Engineer: The target is a four helix bundle protein from the Parcubacteria group, possibly one domain of it: MRRYSLGVKIDSLFADIIELISMAQFSAKEERPQTLARAITKNDCLKSMLYVLFELKGIEEKHFLELAQKIEEIGRILYGWKNQAGKPFDFTQGKQNRPKSE

The starting minibinder is: MADDMLERFDRNKRRIEEILKTAPGNTRIQRILRLILELHVDVIDEAEDNGFDVEAAEVTRRELREALREIRPARRQ

This is the structural model for those sequences.
């Protein structure tokens, strides 16, 4: 893996994940589980890039473990959110998006 | 599009601000945003310390830290 393109890829993945989180928060609720699945995929790609950076000695082992734990926690939060977003009964209860009346 | 991480970062900072404004009690989204921003800064710092050319420039790191200051700390740990 090229060092220059690795840095660009890492920065791009971080930006992608924040963009996808924003989309999941504000866009169409029917699309939310798919959007979060894309964020989970980007998070997995980020973990892979971190492993490459570690193998290239760009990260010390102690710090790599700490960073990997953060990536894994991000993944757990995204996955839990995705499961919640896929539950149709909460979608139909009408909180701020009440489908029946104004 | 080759603009560019600075432009994407600026848009993402505004997205974070909007989330904080419209979902102030959503501790889940605030926690994940904080983790992502902290992780990005940590990766940049570590890679630079070990001689890797990370595209995230000094300006990007500063902007990430500013965004972190806008996110309410979940706890002081």
């Amino acid at each position: 893996m090229r060092r220059y393109s690795l840095g660009v890829k890492i920065d791009s993945l971080f930006a992608d994940i924040i963009e996808l989180i924003s989309m999941a928060q504000f866009s169409a609720k029917e699309e939310r589980p798919q959007t979060l699945a894309r964020a989970i995929t980007k998070n997995d790609c980020l973990k892979s890039m971190l492993y490459v950076l570690f193998e290239l000695k760009g990260i010390e082992e102690k710090h790599f473990l700490e960073l990997a734990q953060k990536i894994e926690e991000i993944g757990r939060i995204l996955y839990g959110w995705k499961n919640q977003a896929g539950k149709p009964f909460d979608f139909t209860q009408g909180k701020q998006n009440r489908p029946k009346s104004e | 599009m080759a603009d560019d991480m600075l432009e994407r970062f600026d848009r993402n900072k505004r997205r974070i601000e909007e989330i904080l404004k419209t979902a102030p009690g959503n501790t889940r989204i605030q926690r994940i945003l904080r983790l992502i921003l902290e992780l990005h800064v940590d990766v940049i710092d570590e890679a630079e310390d070990n001689g890797f050319d990370v595209e995230a420039a000094e300006v990007t790191r500063r902007e990430l830290r500013e965004a972190l200051r806008e996110i309410r700390p979940a706890r002081r740990q």

Analyst: Every structure and outcome here reflects a computer prediction of the interface rather than a laboratory measurement.

Engineer: Does binding survive the binder replacements L33S and L35M intact?

Analyst: No, it is predicted to weaken sharply. On the binder's second helix, L33 starts out grazing target I21, while L35 rests against target E73 and I74. The altered binder cannot be placed reliably, so there are no new contacts to compare, and neither replacement can be singled out. The starting design remains the baseline.

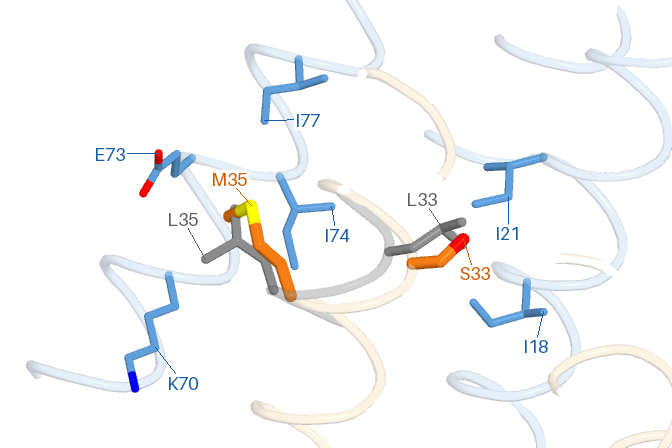
Binder L33S and L35M near target I21, E73 and I74, with old side chains gray, new ones orange and target residues blue. Each close-up shows one of several predicted models, with close polar atoms joined by dashes; only those that persist from model to model count as bonds in the text.

Engineer: How would you characterise the impact of R8V on the bound state?

Analyst: The modelled bound state is greatly destabilised. Binder R8, on the first helix, forms salt bridges with target D16 and E19, hydrogen bonds to S12 and lies against A15. Valine keeps no consistent contact, presumably because it is too short and lacks the charge to engage this acidic patch.

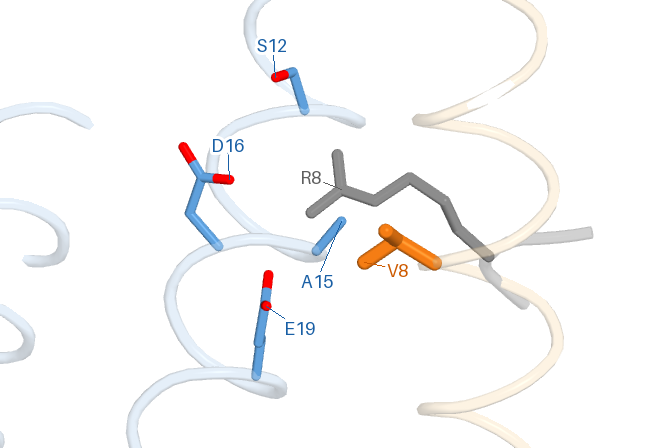
Binder R8V beside target S12, A15, D16 and E19.

Engineer: How's binding affected by L39I?

Analyst: Negatively, in the prediction. Binder L39, midway along the second helix, nestles against target F14, L67 and I71. Isoleucine keeps those partners and adds target K70, but binder D42 loses its salt bridge to that lysine, and binder I36 leaves target I74. Branching closer to the backbone may disturb the neighbours' fit.

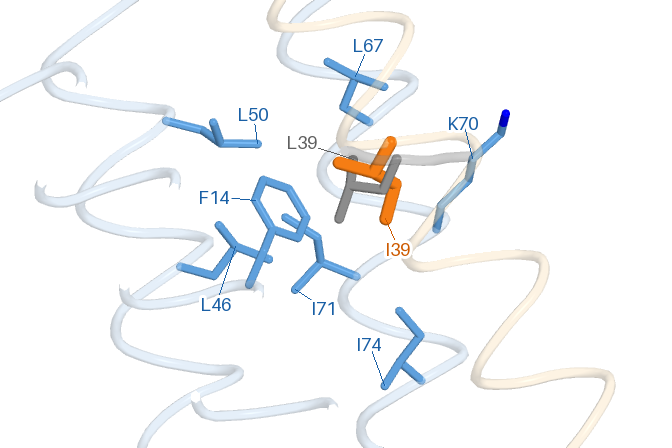
Binder L39I among target F14, L67, K70 and I71.

Engineer: What's L39A likely to do to binding?

Analyst: Likely nothing much: predicted binding is similar, and the baseline keeps leucine. Alanine reaches only target F14, while binder V43 picks up target L67 and binder L35 picks up target K70. Those neighbours may compensate, suggesting that a large side chain is optional here.

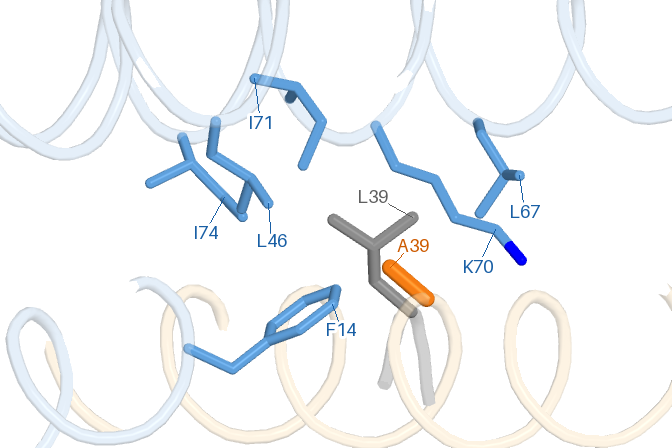
Binder L39A with target F14, L67 and I71.

Engineer: Does binding survive A47R intact?

Analyst: Yes, and it is predicted to improve. Binder A47, late in the second helix, only brushes target L53 and G58. Arginine lies against target G7 and L53 and forms a salt bridge with D11. Its long stem and charged tip seem to suit a nonpolar surface bordered by an acid. A47R joins the baseline.

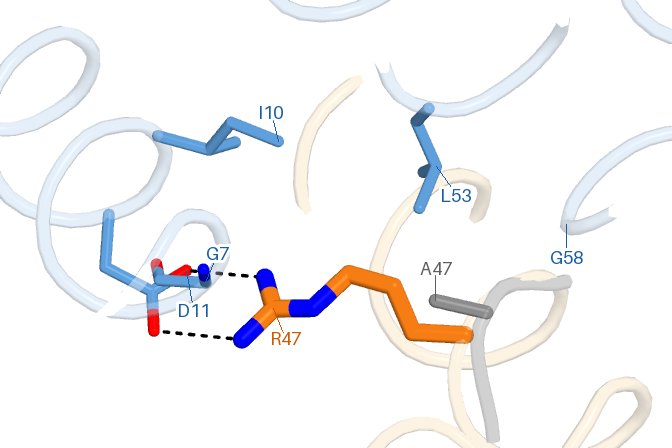
Binder A47R near target G7, D11 and L53.

Engineer: What impact do R28P and R47Q together have on the bound state?

Analyst: The computed bound state is strongly destabilised. Binder R28, early in the second helix, lies along target I77 and W81 and hydrogen bonds to Q84, whereas proline only skims I77. Glutamine at binder position 47 loses the salt bridge to target D11 and finds no lasting partner. Either loss could matter, and both arginines stay.

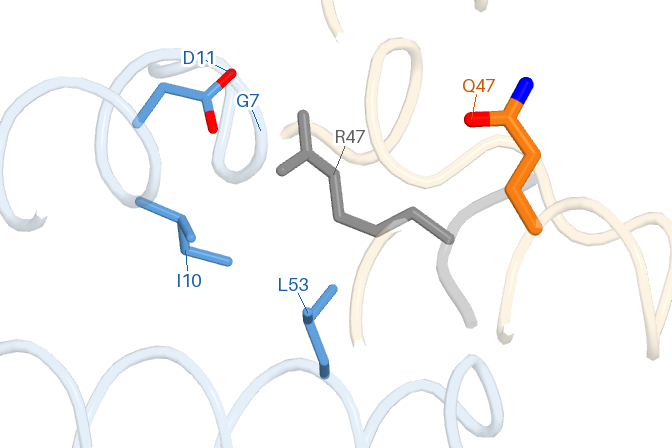
Binder R47Q near target G7, D11 and L53.

Engineer: How's binding affected by I16F with D42E?

Analyst: Very negatively, according to the model. Binder I16, on the first helix, touches target I18, but phenylalanine holds no stable contact. On the second helix, glutamate preserves binder D42's contact with target L67 and salt bridge to K70. That points toward a poorly fitting ring, though this round doesn't isolate it.

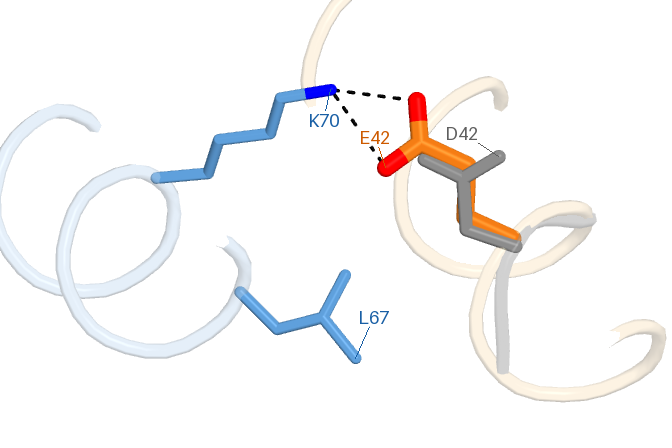
Binder D42E beside target L67 and K70.

Engineer: What's E46I likely to do to binding?

Analyst: Little or nothing is the expectation, so the baseline stands. Binder E46, on the second helix, contacts target I59 and H63 and hydrogen bonds to the histidine. Isoleucine gives up that bond, still touches both residues and adds target L67. Extra nonpolar contact may offset the polar loss.

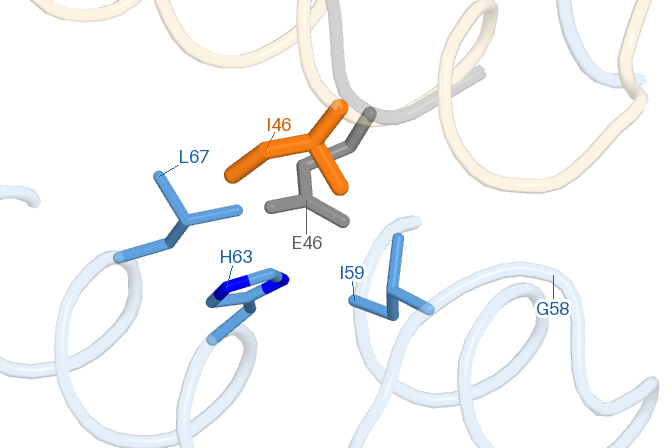
Binder E46I with target I59, H63 and L67.

Engineer: Does binding survive L39W and E46D intact?

Analyst: No, predicted binding weakens greatly. Tryptophan keeps the leucine's partners and also reaches target L46 and L50. Aspartate retains target I59 and the hydrogen bond to H63. These contacts don't explain the drop. The bulky ring might crowd the site, or the shorter acid might strain to reach its partner.

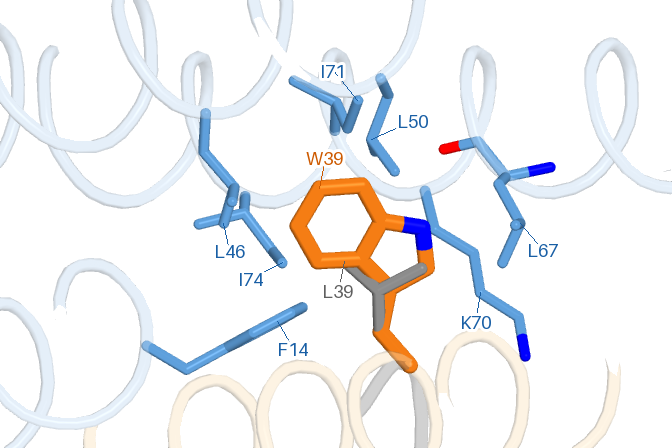
Binder L39W among target F14, L46, L50 and L67.

Engineer: How would you characterise the bound state with L33F and V43A?

Analyst: It is destabilised in the prediction. Phenylalanine at binder position 33 meets target I21, as leucine does in the baseline. Binder V43, on the second helix, touches target F14, L50 and L67, but alanine retains only F14. Poorer coverage of that hydrophobic patch is a plausible cause, although L33F may contribute.

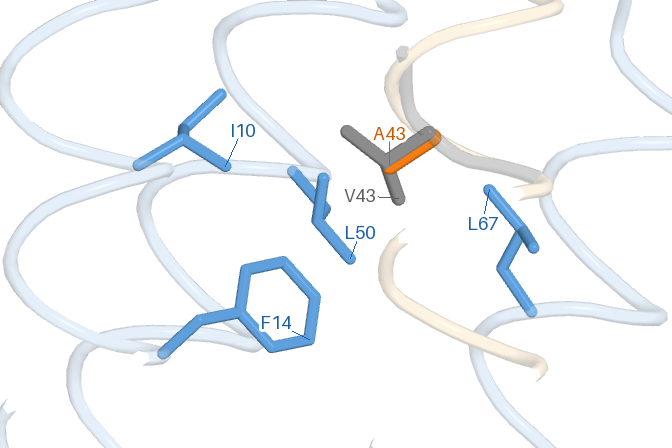
Binder V43A facing target F14, L50 and L67.

Engineer: How's binding affected by R15N with D42Q?

Analyst: Positively, as modelled. On the binder's first helix, N15 keeps the arginine's contact with target S22 but loses its salt bridge to E19. Binder Q42 stays against target L67 without the bridge to K70, and binder L37 gains contact with target I18. The gain has no obvious explanation, though exposed salt bridges often contribute little because water competes for the charges. Both replacements enter the baseline, their separate effects unknown.

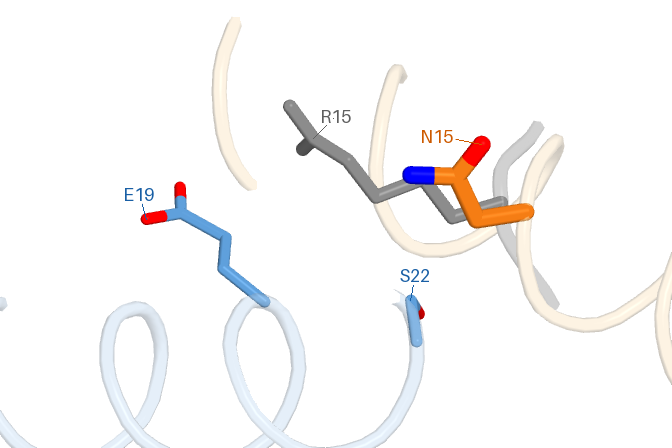
Binder R15N beside target E19 and S22.

Engineer: What are M5P and G25P likely to do to binding?

Analyst: Likely diminish it, the model says. Binder M5, early in the first helix, rests on target D11 and S12, and proline loses that hold. Binder position 25 lies in a loop and has no persistent target contact either way. Proline restricts the backbone and lacks an amide hydrogen, so it could distort the helix, the loop or both.

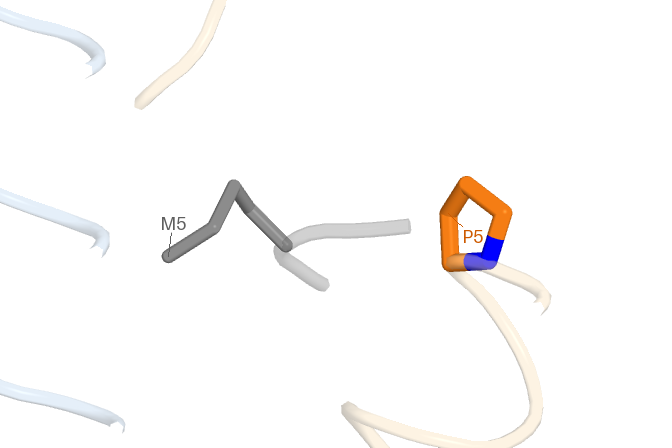
Binder M5P, with the old binder overlaid on the new pose and no target residue near enough to draw.

Engineer: Does binding survive E18R and H40L intact?

Analyst: No, it is expected to weaken substantially. Binder position 18, on the first helix, touches target F26 with either charge. On the second helix, leucine keeps binder H40's contact with target F14 but cannot make its hydrogen bond to D11. Removing a polar partner from that acid may be costly, but so may the charge reversal.

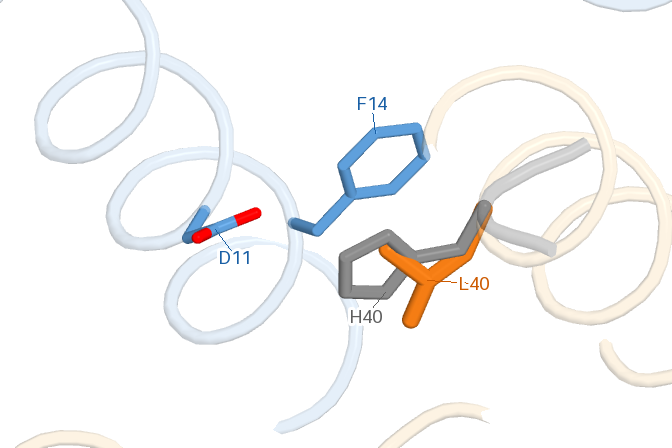
Binder H40L next to target D11 and F14.

Engineer: How would you characterise the impact of N12K with A23Q?

Analyst: The predicted bound state is heavily destabilised. Binder N12, on the first helix, hydrogen bonds to the backbone of target A15 and touches I18. Lysine contacts both but loses the bond. In the binder's loop, Q23 turns a glancing contact with target Q25 into a hydrogen bond. The backbone bond may be worth more than that gain, though the pair leaves this uncertain.

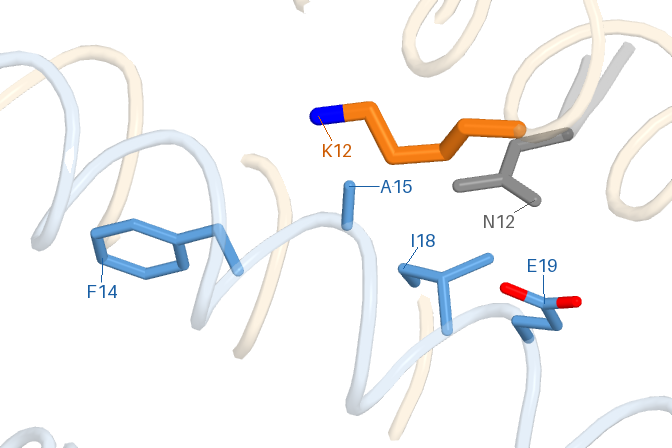
Binder N12K near target A15 and I18.

Engineer: How's binding affected by I32M?

Analyst: It isn't, really, in the prediction. Binder I32, on the second helix, sits among target I21, I74, I77 and L78. Methionine trades target I74 for W81 and keeps the rest, so this hydrophobic patch seems to accept either shape. The baseline retains isoleucine.

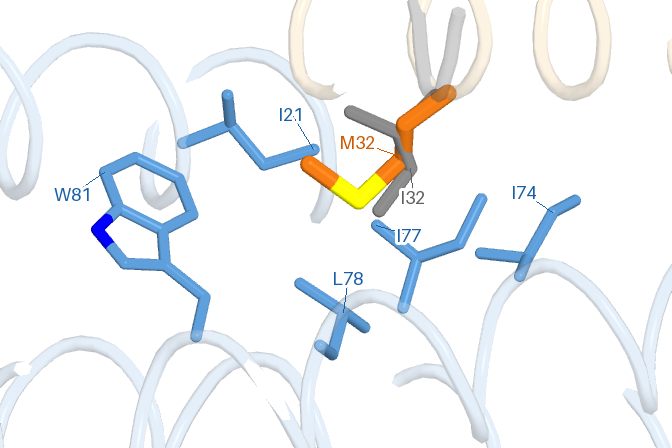
Binder I32M among target I21, I74, I77, L78 and W81.

Engineer: What's R28F likely to do to binding?

Analyst: It is predicted to diminish it severely. Phenylalanine still lies against target I77 and W81, but the hydrogen bond to Q84 disappears, as does the salt bridge from binder E38 to target K70. Covering the nonpolar surface appears insufficient without arginine's charged, hydrogen bonding tip, which also fits the round with proline here.

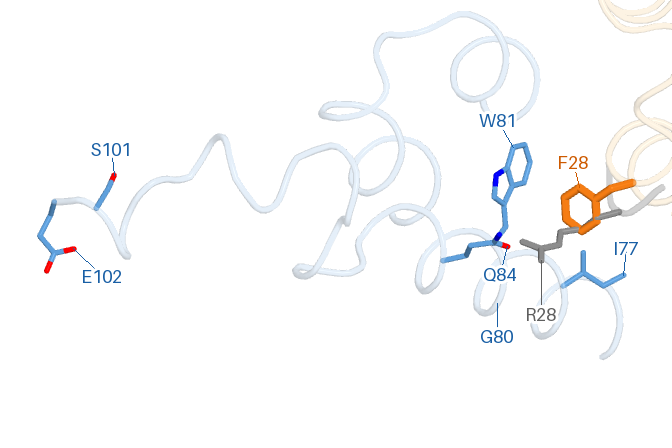
Binder R28F alongside target I77, W81 and Q84.

Engineer: Does binding survive R8I intact?

Analyst: No, computed binding is much weaker. Isoleucine touches target S12 but loses the hydrogen bond to it and the salt bridges to D16 and E19. As with valine, a branched hydrocarbon seems a poor substitute for a positive charge facing these acids.

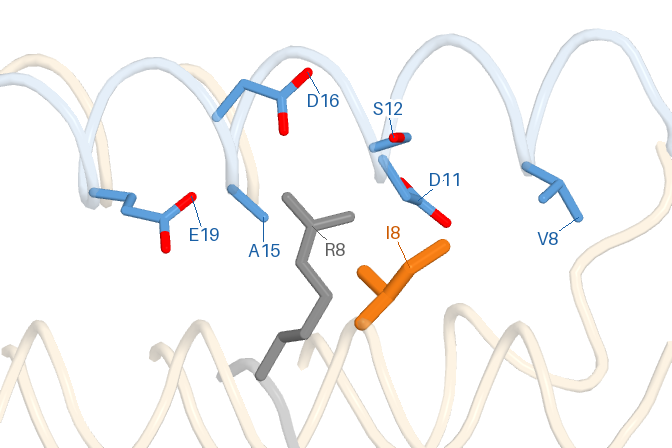
Binder R8I beside target S12, D16 and E19.

Engineer: What impact do N12A and E18R have on the bound state?

Analyst: The modelled bound state is far less stable. Alanine loses the hydrogen bond to the backbone of target A15 and scarcely reaches I18, while binder R18 maintains contact with target F26. This again suggests a role for the asparagine, but E18R also features in another steep decline, so the cause remains unresolved.

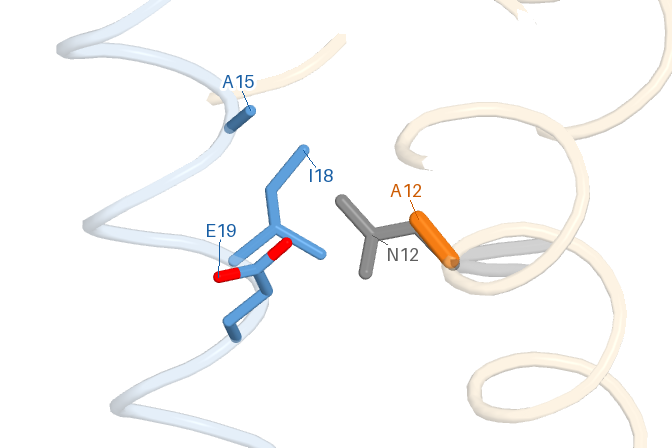
Binder N12A near target A15, I18 and E19.

Engineer: Which design comes out best overall?

Analyst: The baseline carrying R15N, D42Q and A47R, which has a confidently modelled interface and is predicted to bind far better than the start: MADDMLERFDRNKRNIEEILKTAPGNTRIQRILRLILELHVQVIDEREDNGFDVEAAEVTRRELREALREIRPARRQ

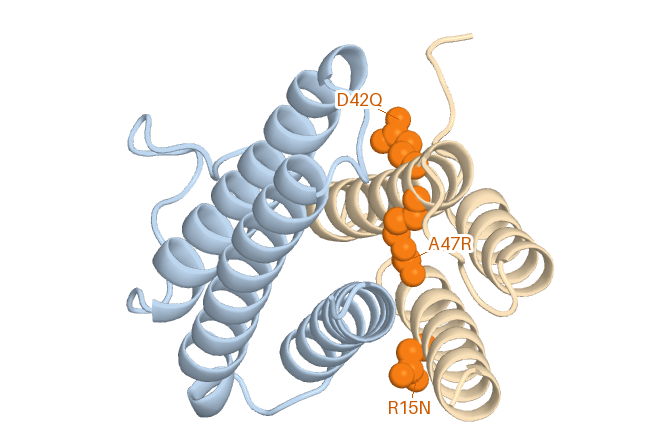
The final complex, with the target pale blue, the binder pale orange and the side chains from R15N, D42Q and A47R as orange spheres.

Engineer: What does this target want from a binder?

Analyst: The predictions favor a hydrophobic centre flanked by well placed arginines. Single replacements give the clearest support to binder R8 facing target D16 and E19, binder R28 reaching across target W81 to Q84, and binder R47 pairing with target D11.

Between them, nonpolar side chains at binder positions 32, 35, 36, 39 and 43 cover the target surface around F14, I21, L50 and I74. Position 32 accepts isoleucine or methionine, 39 accepts leucine or alanine, and nearby 46 takes glutamate or isoleucine. Paired replacements more tentatively favor keeping the hydrogen bonds of binder N12 and H40, retaining I16, L33 and V43, and using neutral amides at 15 and 42.

The predictions argue against hydrophobic replacements for binder R8 or R28 and against isoleucine at 39. With less certainty, they also discourage large rings at 16, 33 or 39, arginine at 18, and prolines at 5, 25 or 28.